# Design review: a nanobody against a bacterial HxlR-type helix-turn-helix protein

Target sequence: MHTFKGKEYPCCTSLTMGVIGGKWKTVIIYHLIEGPLRYSELRKQMPSVTERTLSLQLKTLESDGIIDRKVYTTKPPLKVEYMLTDLGKSLIPLINAIADWGRKADEV

Starting nanobody sequence: DVQLQASGGGSVQAGGSLRLSCVASQNIDSMALLGWYRQVPGSQRERVALIKAGEIEYAGSVEGRFTISRDNAKNSIYLQMNNLKPEDSAVYYCRAGNVDDYWGQGTQVTVSS

In silico complex, binder last:
Amino acid sequence: MHTFKGKEYPCCTSLTMGVIGGKWKTVIIYHLIEGPLRYSELRKQMPSVTERTLSLQLKTLESDGIIDRKVYTTKPPLKVEYMLTDLGKSLIPLINAIADWGRKADEV
Amino acid sequence: DVQLQASGGGSVQAGGSLRLSCVASQNIDSMALLGWYRQVPGSQRERVALIKAGEIEYAGSVEGRFTISRDNAKNSIYLQMNNLKPEDSAVYYCRAGNVDDYWGQGTQVTVSS
């Protein structure tokens, strides 16, 4: 058994999929490769995702220590940016490998 | 430590073309982020064209006119700029990296009416 952020997984591969699995988490990480983005910028780049779903995915990634959330203002409208943590940046080579496999699969 | 050398800027009439080049001092094959940004004095640096994890993205203002490409054998990134407009005038900066970001020194593009 392997443990990450208080959750147990039967193997290392399942741990990784518990952190980045699903439709949207890798897409969020992908967009943050270039640096910090506002919520509105993520929304524009991911127009098919609902606000509720995006907010939940961001909260999960934050809870897992993959992204940080930084608030620049104290009054509405709030200026909030999301960015990869050092742990989140360690996933960049994996995202690159996943994309590379997908590209090769599409060419077949 | 990776050094990036940008070149290919210059002055051109509207409707003209330029090709920017950026040579890296090290291999760029595995870098997840390669791209071009631009900046006019007094404004924020803005993205122009990126290769992110193998996917190409363009700013809407340049889509259809600019083409980003790479040559891994030459450790180089290119930006072909066609149908240039006065609003494309800026200093163009190349970028490469993963966790650590490396930037070129910039190359000036000036488009006159």
């Amino acid at each position: 058994m392997h443990t990450f952020k208080g959750k147990e997984y039967p193997c290392c591969t399942s741990l990784t999929m518990g952190v980045i699995g699903g439709k949207w988490k890798t897409v969020i990480i992908y967009h943050l490769i270039e640096g910090p983005l506002r919520y509105s910028e993520l929304r524009k780049q991911m127009p098919s995702v609902t606000e509720r779903t995006l907010s939940l995915q961001l909260k999960t990634l934050e809870s897992d220590g993959i992204i940080d959330r930084k608030v620049y203002t104290t009054k509405p409208p709030l200026k909030v940016e999301y960015m990869l943590t050092d742990l989140g940046k360690s996933l960049i080579p994996l995202i690159n490998a996943i994309a590379d496999w997908g590209r090769k699969a599409d060419e077949v | 430590d990776v050094q990036l050398q940008a070149s290919g800027g210059g002055s051109v009439q509207a409707g003209g073309s330029l090709r920017l080049s950026c040579v890296a001092s090290q291999n760029i094959d595995s870098m997840a982020l390669l791209g071009w940004y631009r900046q006019v004095p007094g404004s924020q640096r803005e993205r122009v064209a990126l290769i992110k994890a193998g996917e190409i993205e363009y700013a809407g203002s340049v889509e259809g006119r600019f083409t980003i490409s790479r040559d891994n054998a030459k450790n180089s990134i290119y930006l072909q700029m066609n149908n240039l407009k006065p609003e494309d005038s800026a200093v163009y900066y190349c970028r490469a990296g993963n966790v650590d970001d490396y930037w070129g020194q910039g190359t000036q593009v000036t488009v006159s009416s």

The site lay mostly on helices, with the target's Tyr30 and Ile33 on one side, its Lys89, Ile92 and Asn96 on the other, and its Glu34 in a loop. The starting nanobody met Tyr30 through CDR2 and formed salt bridges to Glu34 through Arg47 and Lys52.

All structures and changes in binding were predicted by computation, and none was confirmed by measurement. Numbering is sequential along each chain. Each candidate carried nanobody mutations made on the parent, the best design up to that point.

## L33R, E57S and R95K

These mutations likely made the nanobody a looser binder than the parent. Originally, binder Leu33 in CDR1 grazed target Ile33 and Glu34, Glu57 in CDR2 hydrogen-bonded to target Tyr30, and Arg95 in CDR3 bonded to the Glu34 backbone. The candidate could not be placed reliably, so the cause stayed unknown.

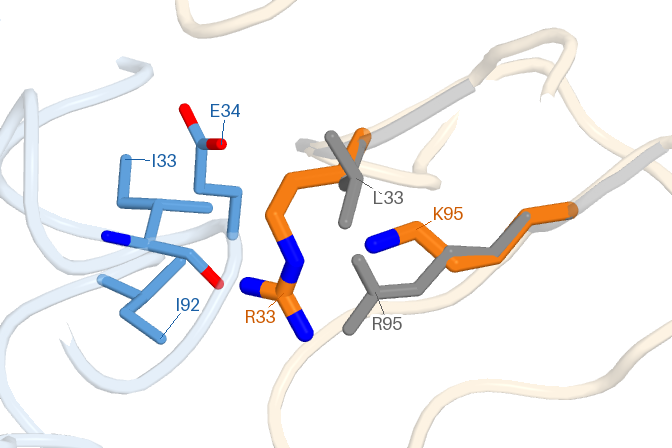
L33R and R95K overlaid on the parent's pose near target Ile33, Glu34 and Ile92, with old side chains gray, new ones orange and target residues blue. Dashes in these pictures mark polar contacts in a single prediction; the description keeps to bonds found in a majority of the models.

## R95S, N98D and V99I

This CDR3 candidate lost to the parent on predicted affinity. No dependable pose emerged. Serine is probably too short to make binder Arg95's bond to the target Glu34 backbone, but Asn98, beside target Ile92, and Val99, against target Lys89, changed too.

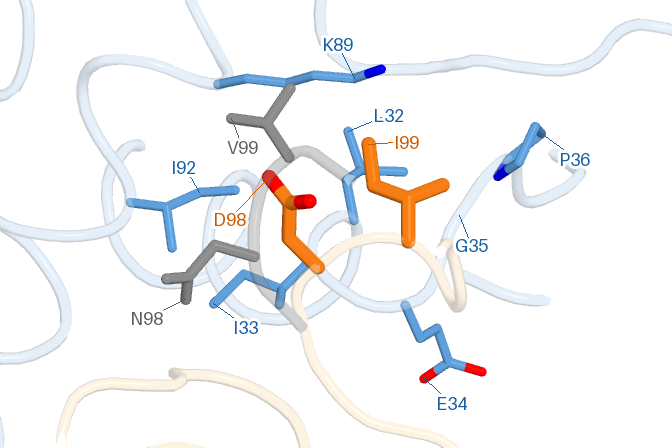
N98D and V99I overlaid on the parent's pose near target Ile33, Lys89 and Ile92.

## G54W and V99E

The model suggested that this pair lowered affinity. Binder Gly54 in CDR2 had brushed target Asn96 and Arg103, while Val99 rested on target Lys89. Tryptophan adds considerable bulk and glutamate adds charge, but with the pose uncertain, neither could be blamed.

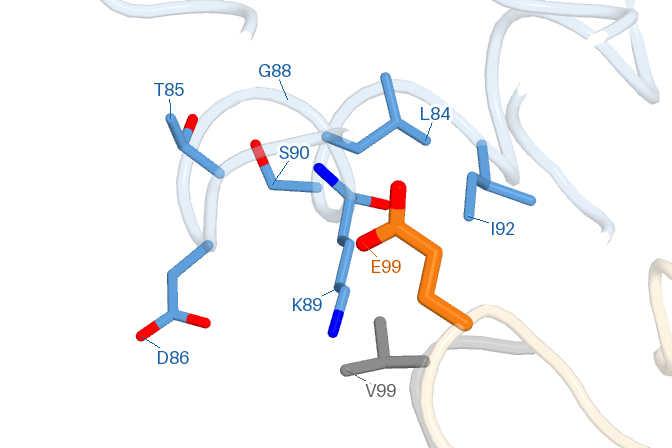
V99E overlaid on the parent's pose near target Asp86, Lys89 and Ser90.

## K52L and N98D

Taken together, these mutations did not appreciably change predicted binding. Leucine could not keep the salt bridge from binder Lys52 in CDR2 to target Glu34, and aspartate put a charge near target Ile92. The placement was unreliable, leaving the tie unexplained.

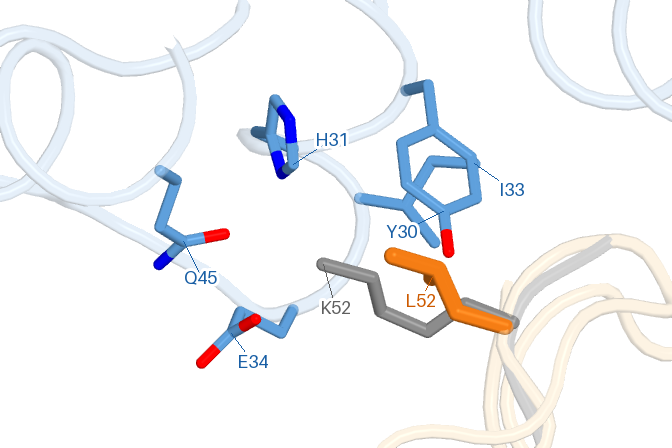
K52L overlaid on the parent's pose near target Tyr30, Ile33 and Glu34.

## E57K

The computed effect of E57K was neutral. Binder Glu57 had hydrogen-bonded to target Tyr30 while sitting near the like charge of target Glu34. Lysine only grazed Tyr30, and binder Leu33 settled against target Ile33. Relief of repulsion may have offset the lost bond, and the starting design remained the parent.

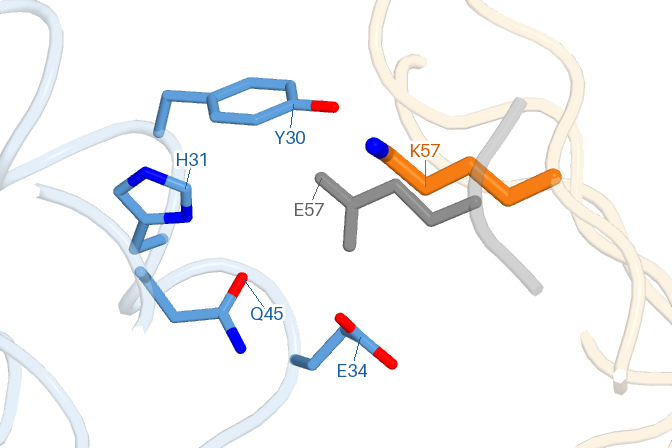
E57K near target Tyr30 and Glu34.

## A53M

Modelled binding moved sharply upward after A53M. Binder Ala53 in CDR2 had reached only target Tyr30, whereas methionine also lay against Ile33, Ile95 and Asn96. Its long, flexible, nonpolar side chain probably filled a largely hydrophobic space between the helices that alanine left open. This candidate became the parent.

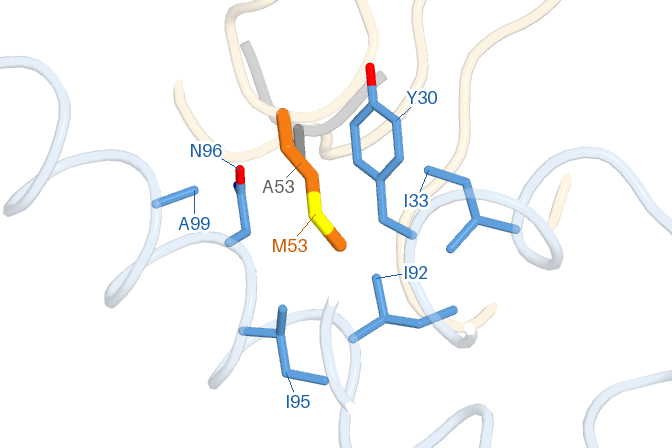
A53M among target Tyr30, Ile33, Ile95 and Asn96.

## M31L and L50I

This pair likely made the binder neither tighter nor looser. Binder position 31 in CDR1 still skimmed target Asn96, and position 50 in CDR2 still leaned on target Glu34. Around Glu34, binder Leu33 gained packing and framework Tyr37 a hydrogen bond, while Lys52 lost packing, changes that may have balanced out.

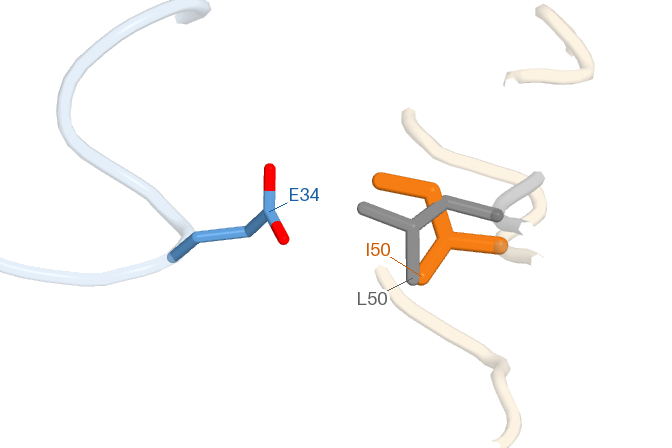
L50I beside target Glu34.

## L50I

Alone, L50I tied with the parent on predicted affinity. The same rearrangement appeared around target Glu34, so it did not require M31L. Leucine and isoleucine, alike in size and polarity, seemed interchangeable here. The A53M design remained the parent.

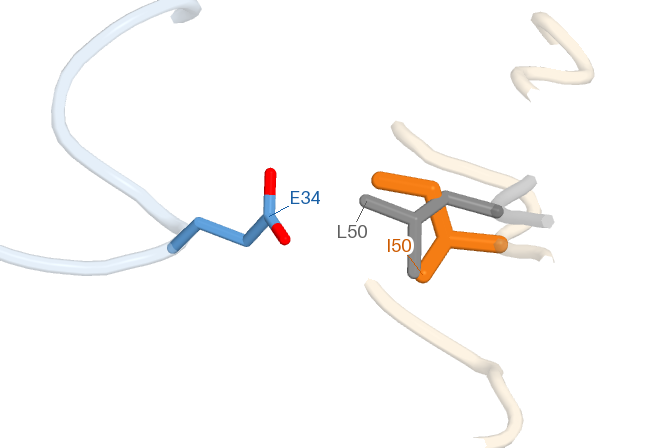
The single mutation L50I next to target Glu34.

## M31L and V99H

The model put this candidate's affinity below the parent's. Binder Val99 had lain against target Lys89 and Pro93, but histidine kept only Lys89 and found no hydrogen-bond partner. Binder Asn98 gained packing on target Ile92, and Leu31 stayed peripheral. Trading nonpolar contact for an unpaired polar ring may explain the decline.

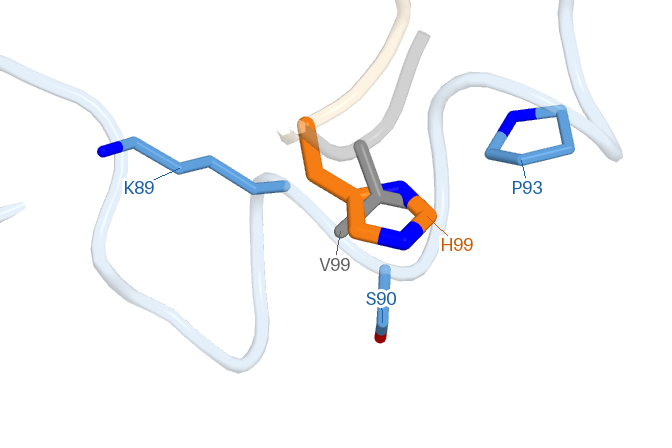
V99H near target Lys89, Ser90 and Pro93.

## L50I, K52Q and V99L

This combination badly hurt predicted binding. Binder Lys52 had packed against target Tyr30, Ile33 and Glu34, and neutral glutamine could not preserve its salt bridge. However, no trustworthy pose was found, V99L altered the residue facing target Lys89 and Pro93, and K52L had appeared in an earlier tie. The loss could not be assigned to charge alone.

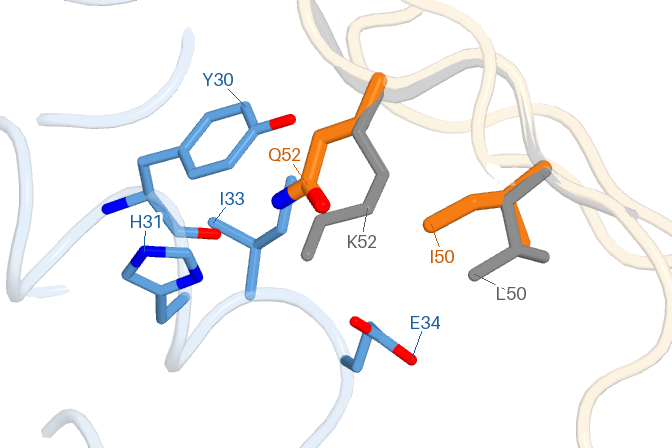
K52Q and L50I overlaid on the parent's pose near target Tyr30, Ile33 and Glu34.

## M31L, G97I and V99H

The predicted effect of these mutations was an improvement. Binder Gly97 in CDR3 had made no steady contact, while isoleucine packed against target Ile33. His99 now hydrogen-bonded to target Asp86 and lay on Lys89 and Ser90, and Leu31 still only skimmed target Asn96. Binder Tyr37 bonded to target Glu34, and Lys52 exchanged its Glu34 packing for a bond to the target Tyr30 backbone.

Because M31L and V99H had fared worse without it, G97I made the difference in this background. It probably added hydrophobic contact and may have steadied the loop so that histidine met a partner. All three mutations were carried forward.

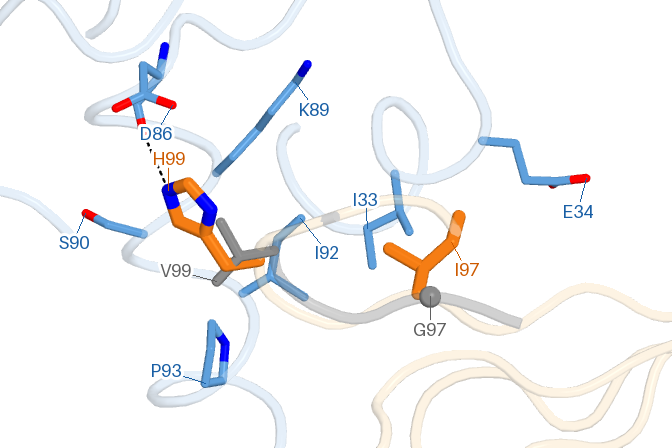
G97I and V99H near target Ile33, Asp86, Lys89 and Ser90.

## L33V and G54I

Modelled binding moved downward with this pair. Binder Leu33 had packed against target Ile33 and Glu34, but the shorter valine only just reached Ile33. Binder Ile54 gained packing on target Arg103. The shortened side chain or the loss of glycine's backbone freedom may have outweighed that gain.

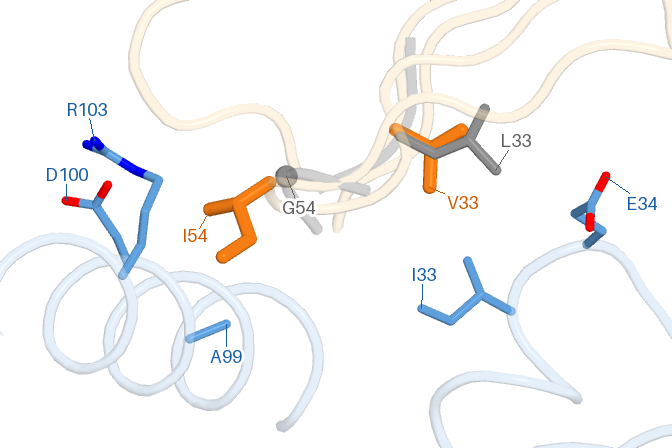
L33V and G54I near target Ile33, Glu34 and Arg103.

## L31I and L50I

These mutations likely produced a tighter binder. Position 31 remained at the fringe of target Asn96, and binder Ile50 touched target Glu34 less than leucine had, so the contacts did not explain the gain. L50I had been neutral on an earlier parent, but neither mutation was tried alone on this one. Both passed into the new parent.

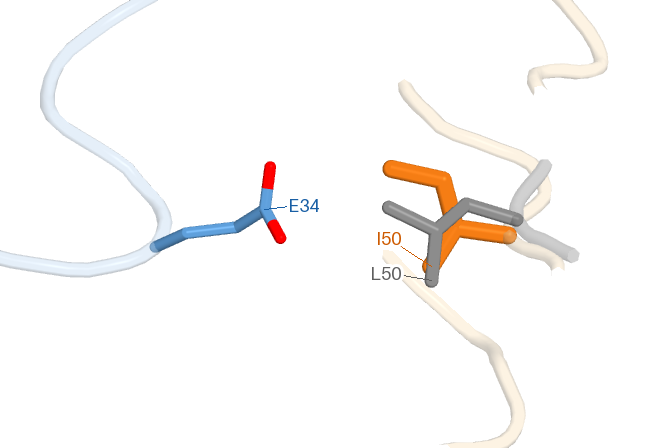
L50I alongside target Glu34.

## S30A, E55L and I97F

This candidate lost heavily on predicted affinity. Binder Ala30 in CDR1 kept serine's backbone bond to target Asn96, Leu55 in CDR2 packed more against target Tyr30, and Phe97 spread beyond target Ile33 to Lys89 and Ile92. Yet binder Lys52 and Arg95 lost their bonds to the target backbone at Tyr30 and Glu34. The added bulk may have displaced them.

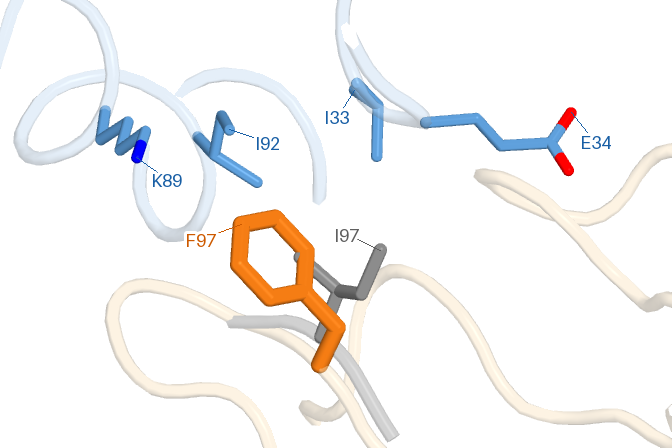
I97F near target Ile33, Glu34, Lys89 and Ile92.

## I97H

The model suggested that I97H left affinity far lower. Histidine still met target Ile33, but binder Lys52 lost both its salt bridge to target Glu34 and its bond to the Tyr30 backbone. Binder Tyr37 gained packing on Glu34 as Leu33 lost it. A flat, polar ring probably fitted this nonpolar spot poorly and disturbed its neighbors.

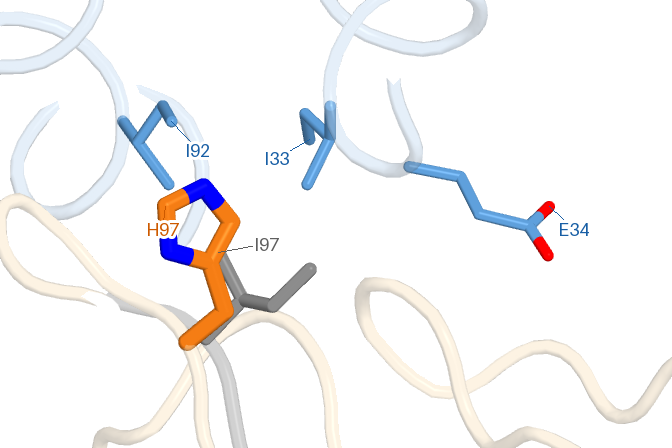
I97H near target Ile33, Glu34 and Ile92.

## A32G and E55R

Together these mutations hurt predicted binding. Binder Ala32 in CDR1 had packed against target Asn96, whereas glycine only brushed it and Ile92. Arg55, like the glutamate before it, scarcely reached target Tyr30, and binder Met53 picked up target Ile92. Losing alanine's methyl group was a plausible cause, though the charge reversal could have contributed.

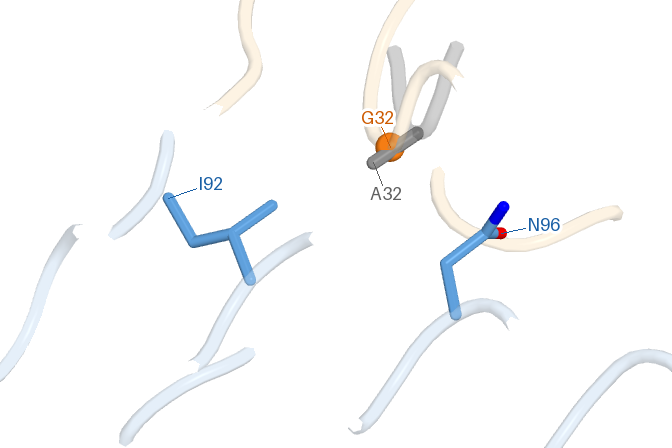
A32G near target Ile92 and Asn96.

## I97F

The computed effect of I97F alone was a large reduction. The ring again covered target Ile33, Lys89 and Ile92, and binder Met53 also reached Ile92. However, binder Arg95 lost its bond to the target Glu34 backbone, and His99 lost a bond to target Asp86. Since histidine had also fared badly here, shape probably mattered beyond hydrophobicity.

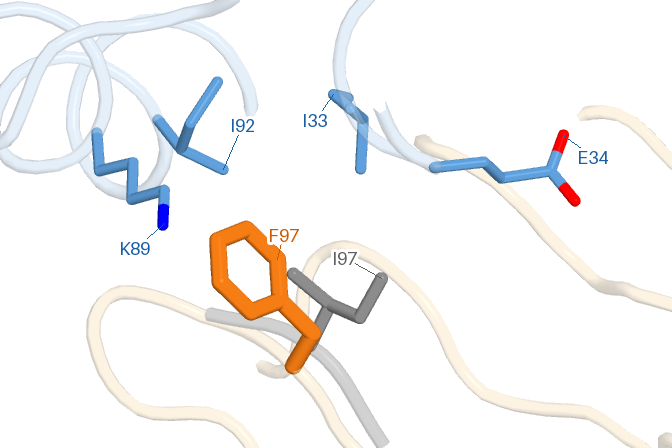
The single mutation I97F near target Ile33, Lys89 and Ile92.

## H99Y

Modelled binding moved neither up nor down after H99Y. Tyrosine kept a hydrogen bond to target Asp86 and the packing on Lys89 and Ser90, while trading histidine's bond to the Asp86 backbone for packing on that residue. Either polar ring apparently suited this spot, and the parent kept His99.

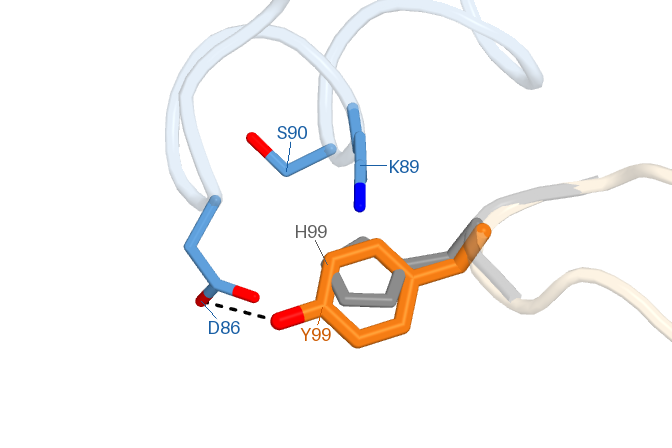
H99Y near target Asp86, Lys89 and Ser90.

## I50V and N98S

These mutations likely left the binder about as tight as the parent. Binder Val50 still only grazed target Glu34, and Ser98 replaced asparagine's packing on target Pro93 with glancing contacts. Binder His99 lost its bonds to target Asp86, suggesting that they were not essential. Neither mutation was kept.

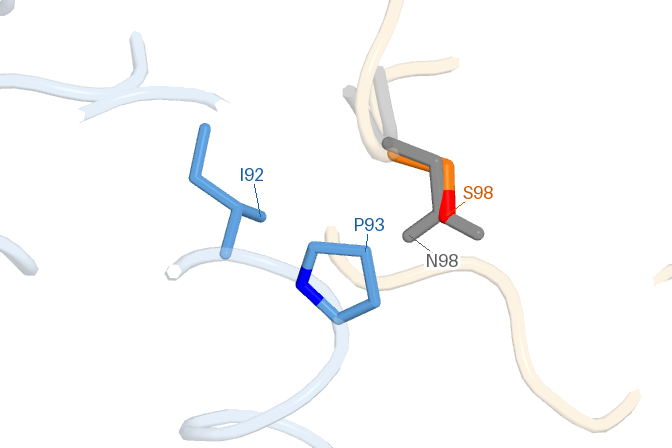
N98S near target Ile92 and Pro93.

## The resulting design

The best design was the L31I and L50I candidate, which differed from the start by M31I, L50I, A53M, G97I and V99H. It was predicted to bind far better than the starting nanobody, with moderate confidence in the modelled interface.

Final nanobody sequence: DVQLQASGGGSVQAGGSLRLSCVASQNIDSIALLGWYRQVPGSQRERVAIIKMGEIEYAGSVEGRFTISRDNAKNSIYLQMNNLKPEDSAVYYCRAINHDDYWGQGTQVTVSS

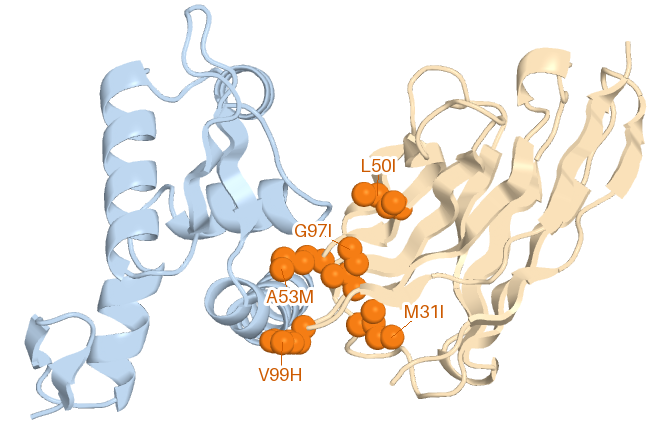
The whole final complex, with the target pale blue, the binder pale orange and side chains that differ from the start as orange spheres.

## What this target wants from a binder

The predictions favored well-fitted aliphatic side chains around target Ile33. The clearest were methionine at binder position 53, which also reached target Tyr30, Ile95 and Asn96, and isoleucine at position 97. Binder Leu33 and Ala32 added packing, and candidates that shortened either fared worse, although each carried another mutation.

The favored design surrounded target Glu34 with polar partners: salt bridges from binder Arg47 and Lys52, a hydrogen bond from Tyr37, and a bond to its backbone from Arg95. Their individual worth was not isolated. With Ile97 present, histidine or tyrosine suited position 99, facing target Asp86 and Lys89. Isoleucines at positions 31 and 50 helped as a pair despite little target contact, while positions 57 and 98 showed some tolerance.

The predictions argued most strongly against phenylalanine or histidine at position 97, and more tentatively against enlarging Gly54 or replacing Arg95. Extra packing was not enough when nearby hydrogen bonds to the target's backbone were lost with it.